Nanobody design against Campylobacter FliL

The target is a flagellar basal body-associated FliL family protein from Campylobacter, possibly a single domain of it.

Target sequence: FHKNYFYSLDPFILNLPQVGRQKYIRCTIELELIKEISLEDFTKISPVIRDTIIQTILAKEIQEIEFSNFKLELQRELVKKINEKLGNKLIK

Starting nanobody, numbered sequentially along the chain: EVQLVESGGGLVQAGDSLRLSCTASGRTSDDYAMAWFRQAPGKEREFVSVIRWSRGSTDYADSVRGRFSISADSAKNTVYLQMNSLKPEDTAVYYCAVQENPGLILFRGANSYDHWGQGTQVTVSS

Co-folded model of the target and the binder:
Amino acid sequence: FHKNYFYSLDPFILNLPQVGRQKYIRCTIELELIKEISLEDFTKISPVIRDTIIQTILAKEIQEIEFSNFKLELQRELVKKINEKLGNKLIK
Amino acid sequence: EVQLVESGGGLVQAGDSLRLSCTASGRTSDDYAMAWFRQAPGKEREFVSVIRWSRGSTDYADSVRGRFSISADSAKNTVYLQMNSLKPEDTAVYYCAVQENPGLILFRGANSYDHWGQGTQVTVSS
């Protein structure tokens, strides 16, 4: 019975330079919200969400991002940070 | 172990359509995405399209957006790539790949994909 509300962000291209290496990360982000909101309302908050995601990923070492266990931990961290920035528990 | 088998490749003329299939077996996860990549001779594998299995959401490389369509038949564990308005630059070996447990973040980079098919050749003549 539970309804899932998914909203997509435009694709990300992140340049992740590291010592002795430069790497580009391409990804897409799909957010699951606890409630339905209009596309207009989502568009208003998406820049804050996008910035939070970019800053969190850029703070990580490239090897960490490529492991599946890291992806789960990154997801939990992103949910927490995005909700803090929005001042409301909206992302789950 | 996950195994992927592609089919549907062939030789076609510019402007034609072609549909690729990828059948998956041996999966142990509910959360995964299936993608198509392609590799032309002398080039790196490039992302073409992806579908999230249980959610149905899709994404496309800019070079194929509007011409290609990805879909899934979960009863058959099969993903399809419908390729319309084919161009000679679409000529490549097309690979099916799986990214396990993408969660919130679905990476497009080939090194984020855990399992790969052997590929099917698509050749588009002018």

All structures and binding effects here are computed, and only experiments could confirm them.

Candidate 1. Arg55→Met + Leu104→Glu removes a positive charge from the binder's CDR2 and adds a negative one to CDR3. The starting design has no reliable pose, so neither old residue has known contacts. This form is predicted to perform on a par with the start. It also lacks a dependable pose, and neither replacement is kept.

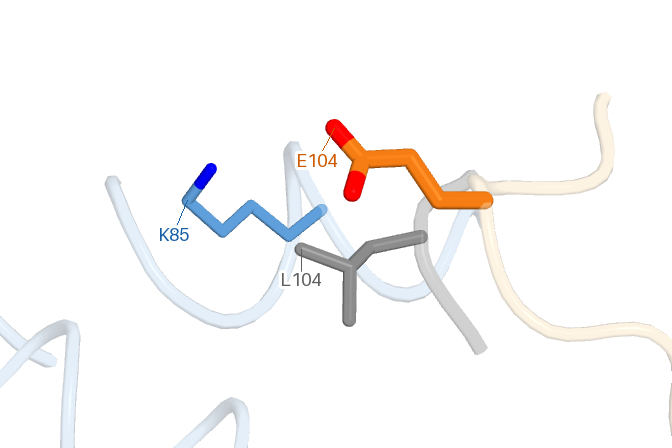
Leu104→Glu near target Lys85, with the old binder laid onto the new pose; in close-ups the old side chain is gray, the new one orange and target residues blue. The close-ups each come from a single predicted structure, whose polar contacts are dashed; the text counts only contacts that most of the models share.

Candidate 2. Asn101→Gly removes a polar CDR3 side chain whose partners are likewise unknown. Predicted affinity declines. With the binder's placement still uncertain, no contact explains the loss, and the starting design stays.

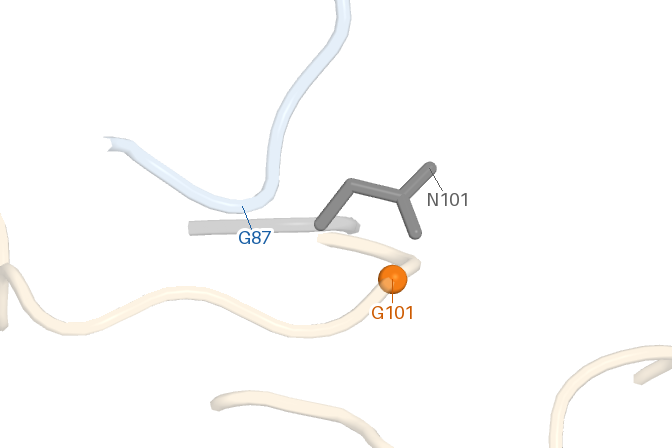
Asn101→Gly near target Gly87, with the old binder laid onto the new pose.

Candidate 3. Arg108→Tyr + Asn111→Asp makes CDR3 less positive at two positions with no established contacts. The pair greatly boosts predicted binding and gives the best design so far. A credible pose emerges: Tyr108 forms a backbone hydrogen bond with target Arg26 and lies against Arg26, Cys27 and Thr28, while Asp111 just reaches target Lys23. The charge shift plausibly suits this basic stretch of strand, though the replacements cannot be credited separately.

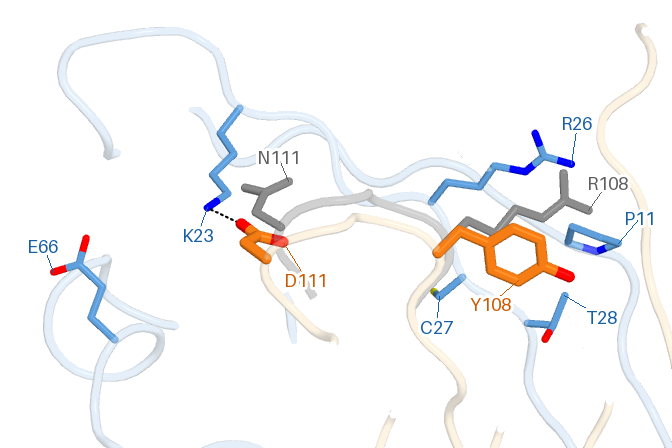
Arg108→Tyr + Asn111→Asp with target Lys23, Arg26, Cys27 and Thr28.

Candidate 4. Arg52→Ser + Leu106→Met alters a CDR2 residue that forms a salt bridge with target Glu30 and a CDR3 residue whose backbone bonds to that of target Thr28. The change is predicted to be strongly affinity-reducing, and is dropped. No reliable pose remains. Serine cannot supply the salt bridge, but methionine may share the blame.

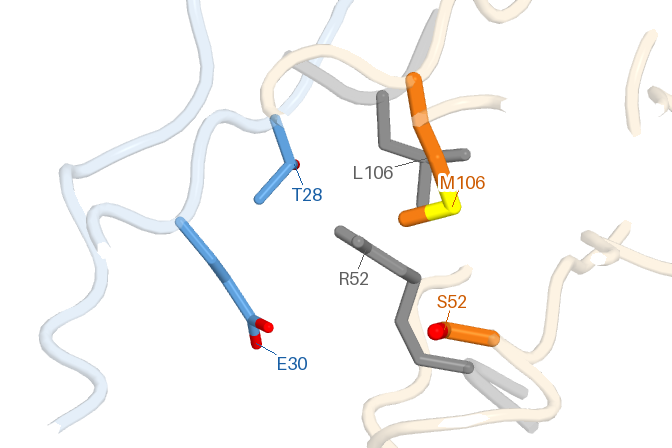
Arg52→Ser + Leu106→Met with target Thr28 and Glu30.

Candidate 5. Leu106→Trp puts a large ring on the residue paired with target Thr28. The variant loses much of its predicted affinity, along with its defined pose, so leucine stays. A backbone hydrogen bond does not itself require leucine, so the contacts leave this unexplained; tryptophan may simply be too bulky.

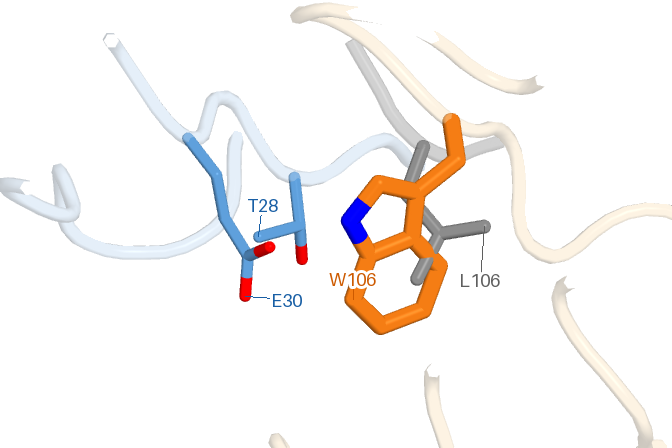
Leu106→Trp with target Thr28 and Glu30.

Candidate 6. Arg55→Phe replaces a CDR2 side chain that rests against target Phe6 and Glu30 and forms a salt bridge with the latter. One would expect this variant to bind far more weakly than the best design so far, and it is discarded. Its pose becomes uncertain. A ring might suit Phe6, but it offers Glu30 no countercharge.

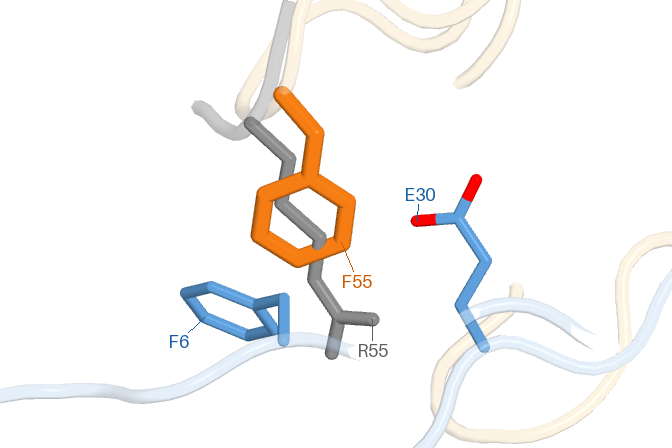
Arg55→Phe with target Phe6 and Glu30.

Candidate 7. Tyr108→Ile puts a branched aliphatic side chain in place of the ring lying along target Arg26, Cys27 and Thr28. This form is predicted to perform about as well as the best design so far, which keeps tyrosine. Isoleucine retains the backbone bond and packing with Arg26 but leaves Cys27 and Thr28, while binder Arg52 settles against target Glu30. An aromatic ring appears dispensable here.

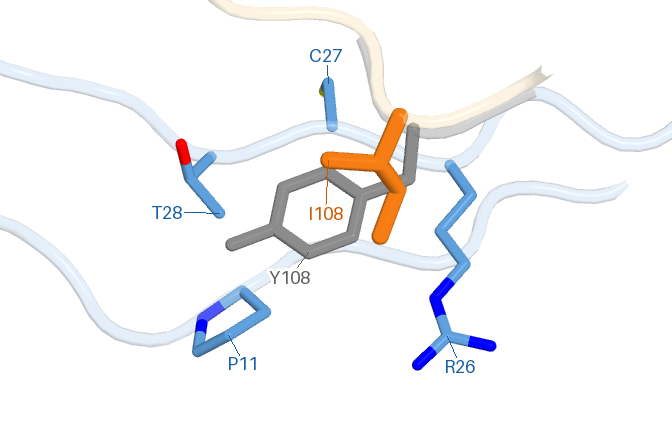
Tyr108→Ile with target Pro11, Arg26, Cys27 and Thr28.

Candidate 8. Arg55→Glu + Asn101→Leu reverses a charge facing target Glu30 and replaces a residue that only grazes target Gln75. Computed affinity falls steeply, and both replacements are dropped. The model no longer places the binder reliably. Repulsion between Glu55 and Glu30 is a likely cause, although Leu101 may contribute.

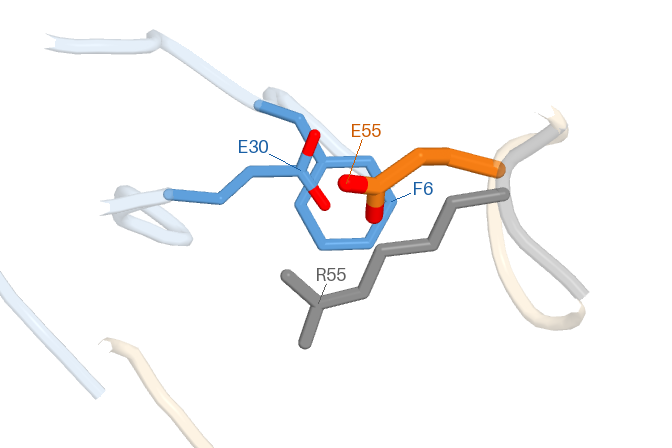
Arg55→Glu with target Phe6 and Glu30, the variant laid onto the earlier design's pose.

Candidate 9. Arg55→Lys keeps the positive charge at the position touching target Phe6 and Glu30. The replacement reduces predicted binding, so arginine stays. Lysine still meets Phe6 but loses Glu30, against which binder Arg52 now packs. Charge alone seems insufficient: arginine's longer reach and broad guanidinium group probably let it engage both residues.

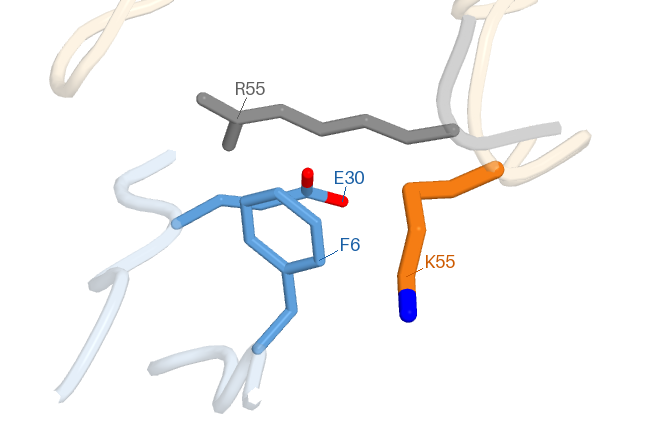
Arg55→Lys with target Phe6 and Glu30.

Candidate 10. Asn101→Gly is tried again, now in a design where the asparagine brushes target Gln75. The change is predicted to be affinity-enhancing, and gives the best design so far. Gly101 hardly touches target Lys71, but binder Arg52 gains packing against Glu30. Glycine may let the loop adopt a better-fitting shape. Its opposite effect in candidate 2 suggests that the benefit depends on the replacements from candidate 3.

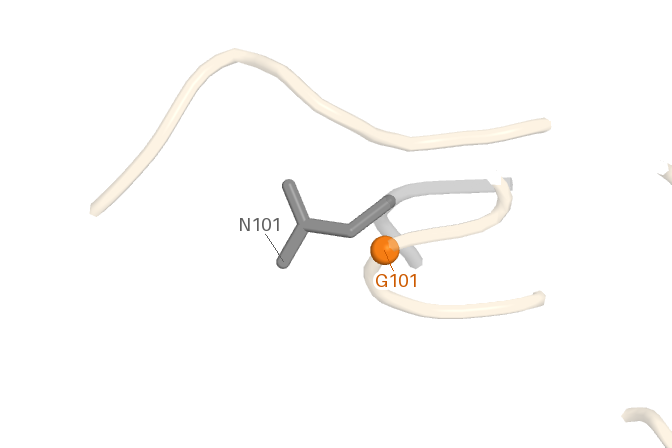
Asn101→Gly, with no target residue close enough to be drawn.

Candidate 11. Leu104→Pro + Leu106→Asp changes two CDR3 residues whose backbones pair with target Glu30 and Thr28, respectively. Leu104 also packs against target Ile29, Gln75 and Leu78, and its backbone bonds to Gln75. The variant suffers a large loss of predicted affinity and is set aside. No trustworthy pose survives. Proline lacks a backbone NH and aspartate favors strands poorly, so either could disrupt the pairing.

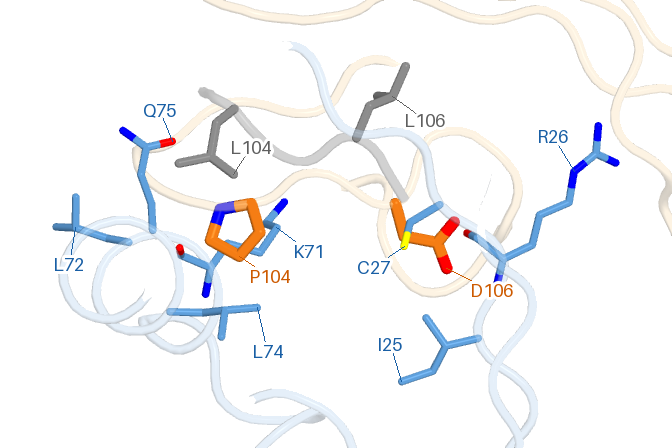
Leu104→Pro + Leu106→Asp laid onto the earlier design's pose, with target residues including Ile25, Arg26, Cys27, Lys71 and Gln75.

Candidate 12. Gly103→Leu + Leu104→Asn adds bulk where the binder skims target Gln75, and makes polar the side chain lying against Ile29, Gln75 and Leu78. One would expect tighter binding, and this becomes the best design so far. Asn104 gives up Ile29 and Leu78 but keeps the backbone pairing with Glu30, adding side-chain hydrogen bonds to Gln75 and the Glu30 backbone. Leu103 merely grazes target Lys71. Binder Arg52 now bonds to the Thr28 backbone, and Pro102 packs against target Leu72 and Gln75. The new polar contacts may outweigh the lost hydrophobic ones, though this pair alone cannot assign the credit.

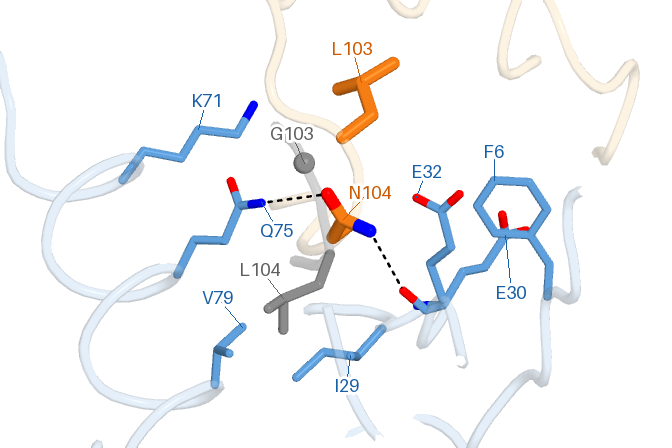
Gly103→Leu + Leu104→Asn with target Ile29, Glu30, Lys71 and Gln75.

Candidate 13. Pro102→Tyr replaces a CDR3 residue that sits against Leu72 and Gln75 of the target helix and bonds through its backbone to Lys71. This form is predicted to match the best design so far, so proline stays. Tyrosine keeps only Gln75. Binder Ser112 and Asp114 engage Lys71, but Gln99 loses its hydrogen bond to that lysine and Asn104 loses its side-chain bonds. The gains and losses apparently cancel.

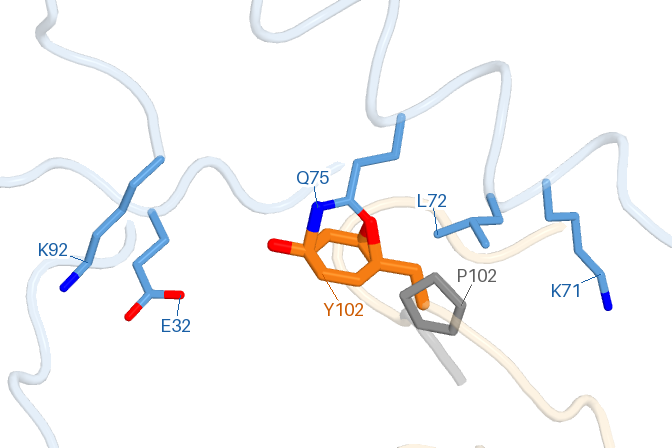
Pro102→Tyr with target Lys71, Leu72 and Gln75.

Candidate 14. Leu103→Gly removes a side chain that scarcely contacts target Lys71. Predicted affinity improves, making this the best design so far. Glycine is equally peripheral, but binder Gln99 now packs against Lys71, Asn104 packs against Glu30, and Ile105 gains a backbone bond to Lys71 while leaving Cys27. A more flexible loop may seat these neighbors better. Since only Asn104 now differs from candidate 10, it probably supplied the gain in candidate 12.

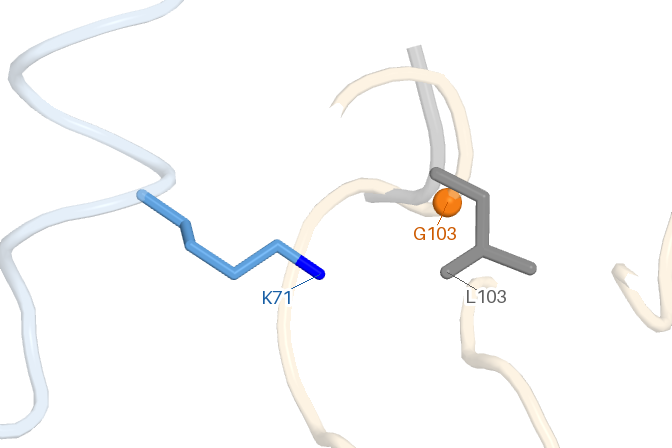
Leu103→Gly with target Lys71.

Candidate 15. Tyr108→His shrinks the ring covering target Arg26, Cys27 and Thr28, where tyrosine now also hydrogen-bonds to Thr28. The replacement weakens predicted binding and is not kept. Histidine retains its contacts with Arg26 and adds a hydrogen bond there, but loses Cys27 and Thr28. Binder Arg65 also comes close to the like-charged Arg26. Isoleucine shed similar packing without penalty in an earlier design, so histidine's polarity, the lost Thr28 bond or the repulsion is a likelier cause.

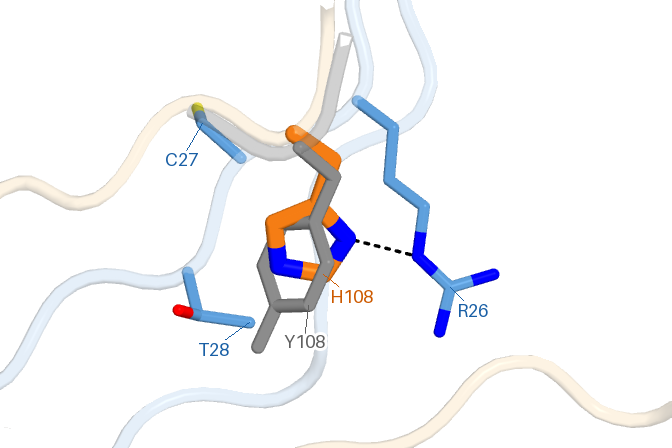
Tyr108→His with target Arg26, Cys27 and Thr28.

Candidate 16. Gly101→Ala adds a methyl group where the binder only brushes target Lys71. The change is predicted to be sharply affinity-reducing, so glycine stays. Ala101 grazes Gln75, binder Pro102 gains a backbone bond to Gln75, and Ile105 regains Cys27. However, Arg52 loses its side-chain bond to Thr28 and both its salt bridge and packing with Glu30. The loop may need a backbone conformation that favors glycine, with even a small distortion displacing CDR2.

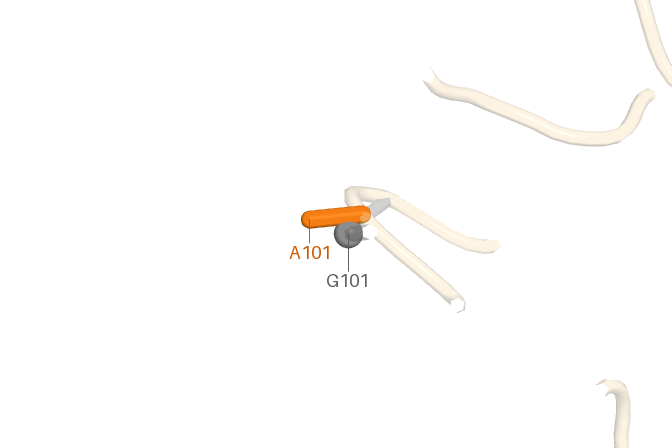
Gly101→Ala, with the old binder laid onto the new pose and no target residue close enough to be drawn.

The best design overall is candidate 14, carrying Asn101→Gly + Leu104→Asn + Arg108→Tyr + Asn111→Asp. It has a confidently modelled interface and is predicted to bind far better than the start.

Final sequence: EVQLVESGGGLVQAGDSLRLSCTASGRTSDDYAMAWFRQAPGKEREFVSVIRWSRGSTDYADSVRGRFSISADSAKNTVYLQMNSLKPEDTAVYYCAVQEGPGNILFYGADSYDHWGQGTQVTVSS

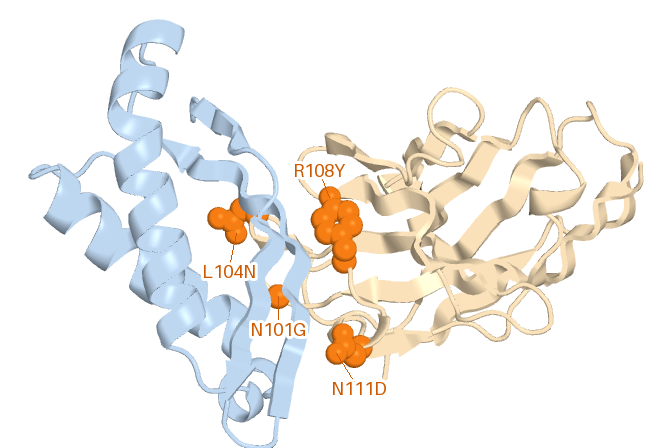
The final complex, with the target pale blue, the binder pale orange and side chains that differ from the start as orange spheres.

The predictions favor a CDR3 that runs alongside the target's strand, with binder positions 104, 106 and 108 pairing backbone to backbone with Glu30, Thr28 and Arg26. Asparagine suits 104, where it also bonds to Gln75, and leucine remains the choice at 106. Position 108 prefers a largely hydrophobic side chain, either tyrosine or, in an earlier design, isoleucine. Binder Asp111 supplies a salt bridge to target Lys23.

Between strand and helix, the models place hydrophobic side chains: binder Ile105 against target Ile29, Lys71, Leu74 and Gln75, and Phe107 against Ile25, Cys27, Phe70 and Lys71, though neither position was varied. Binder Gln99, Glu100 and Pro102 hydrogen-bond to Lys71, the latter two through their backbones, and glycine is favored at 101 and 103. In CDR2, Arg52 and Arg55 form salt bridges with target Glu30, supported by a hydrogen bond from Ser57.

In this pose, the predictions argue against replacing Arg55, even with lysine, and against tryptophan at 106, histidine at 108 or a side chain at 101. Serine at 52, proline at 104, and methionine or aspartate at 106 are also suspect, but each was tested only as part of a pair.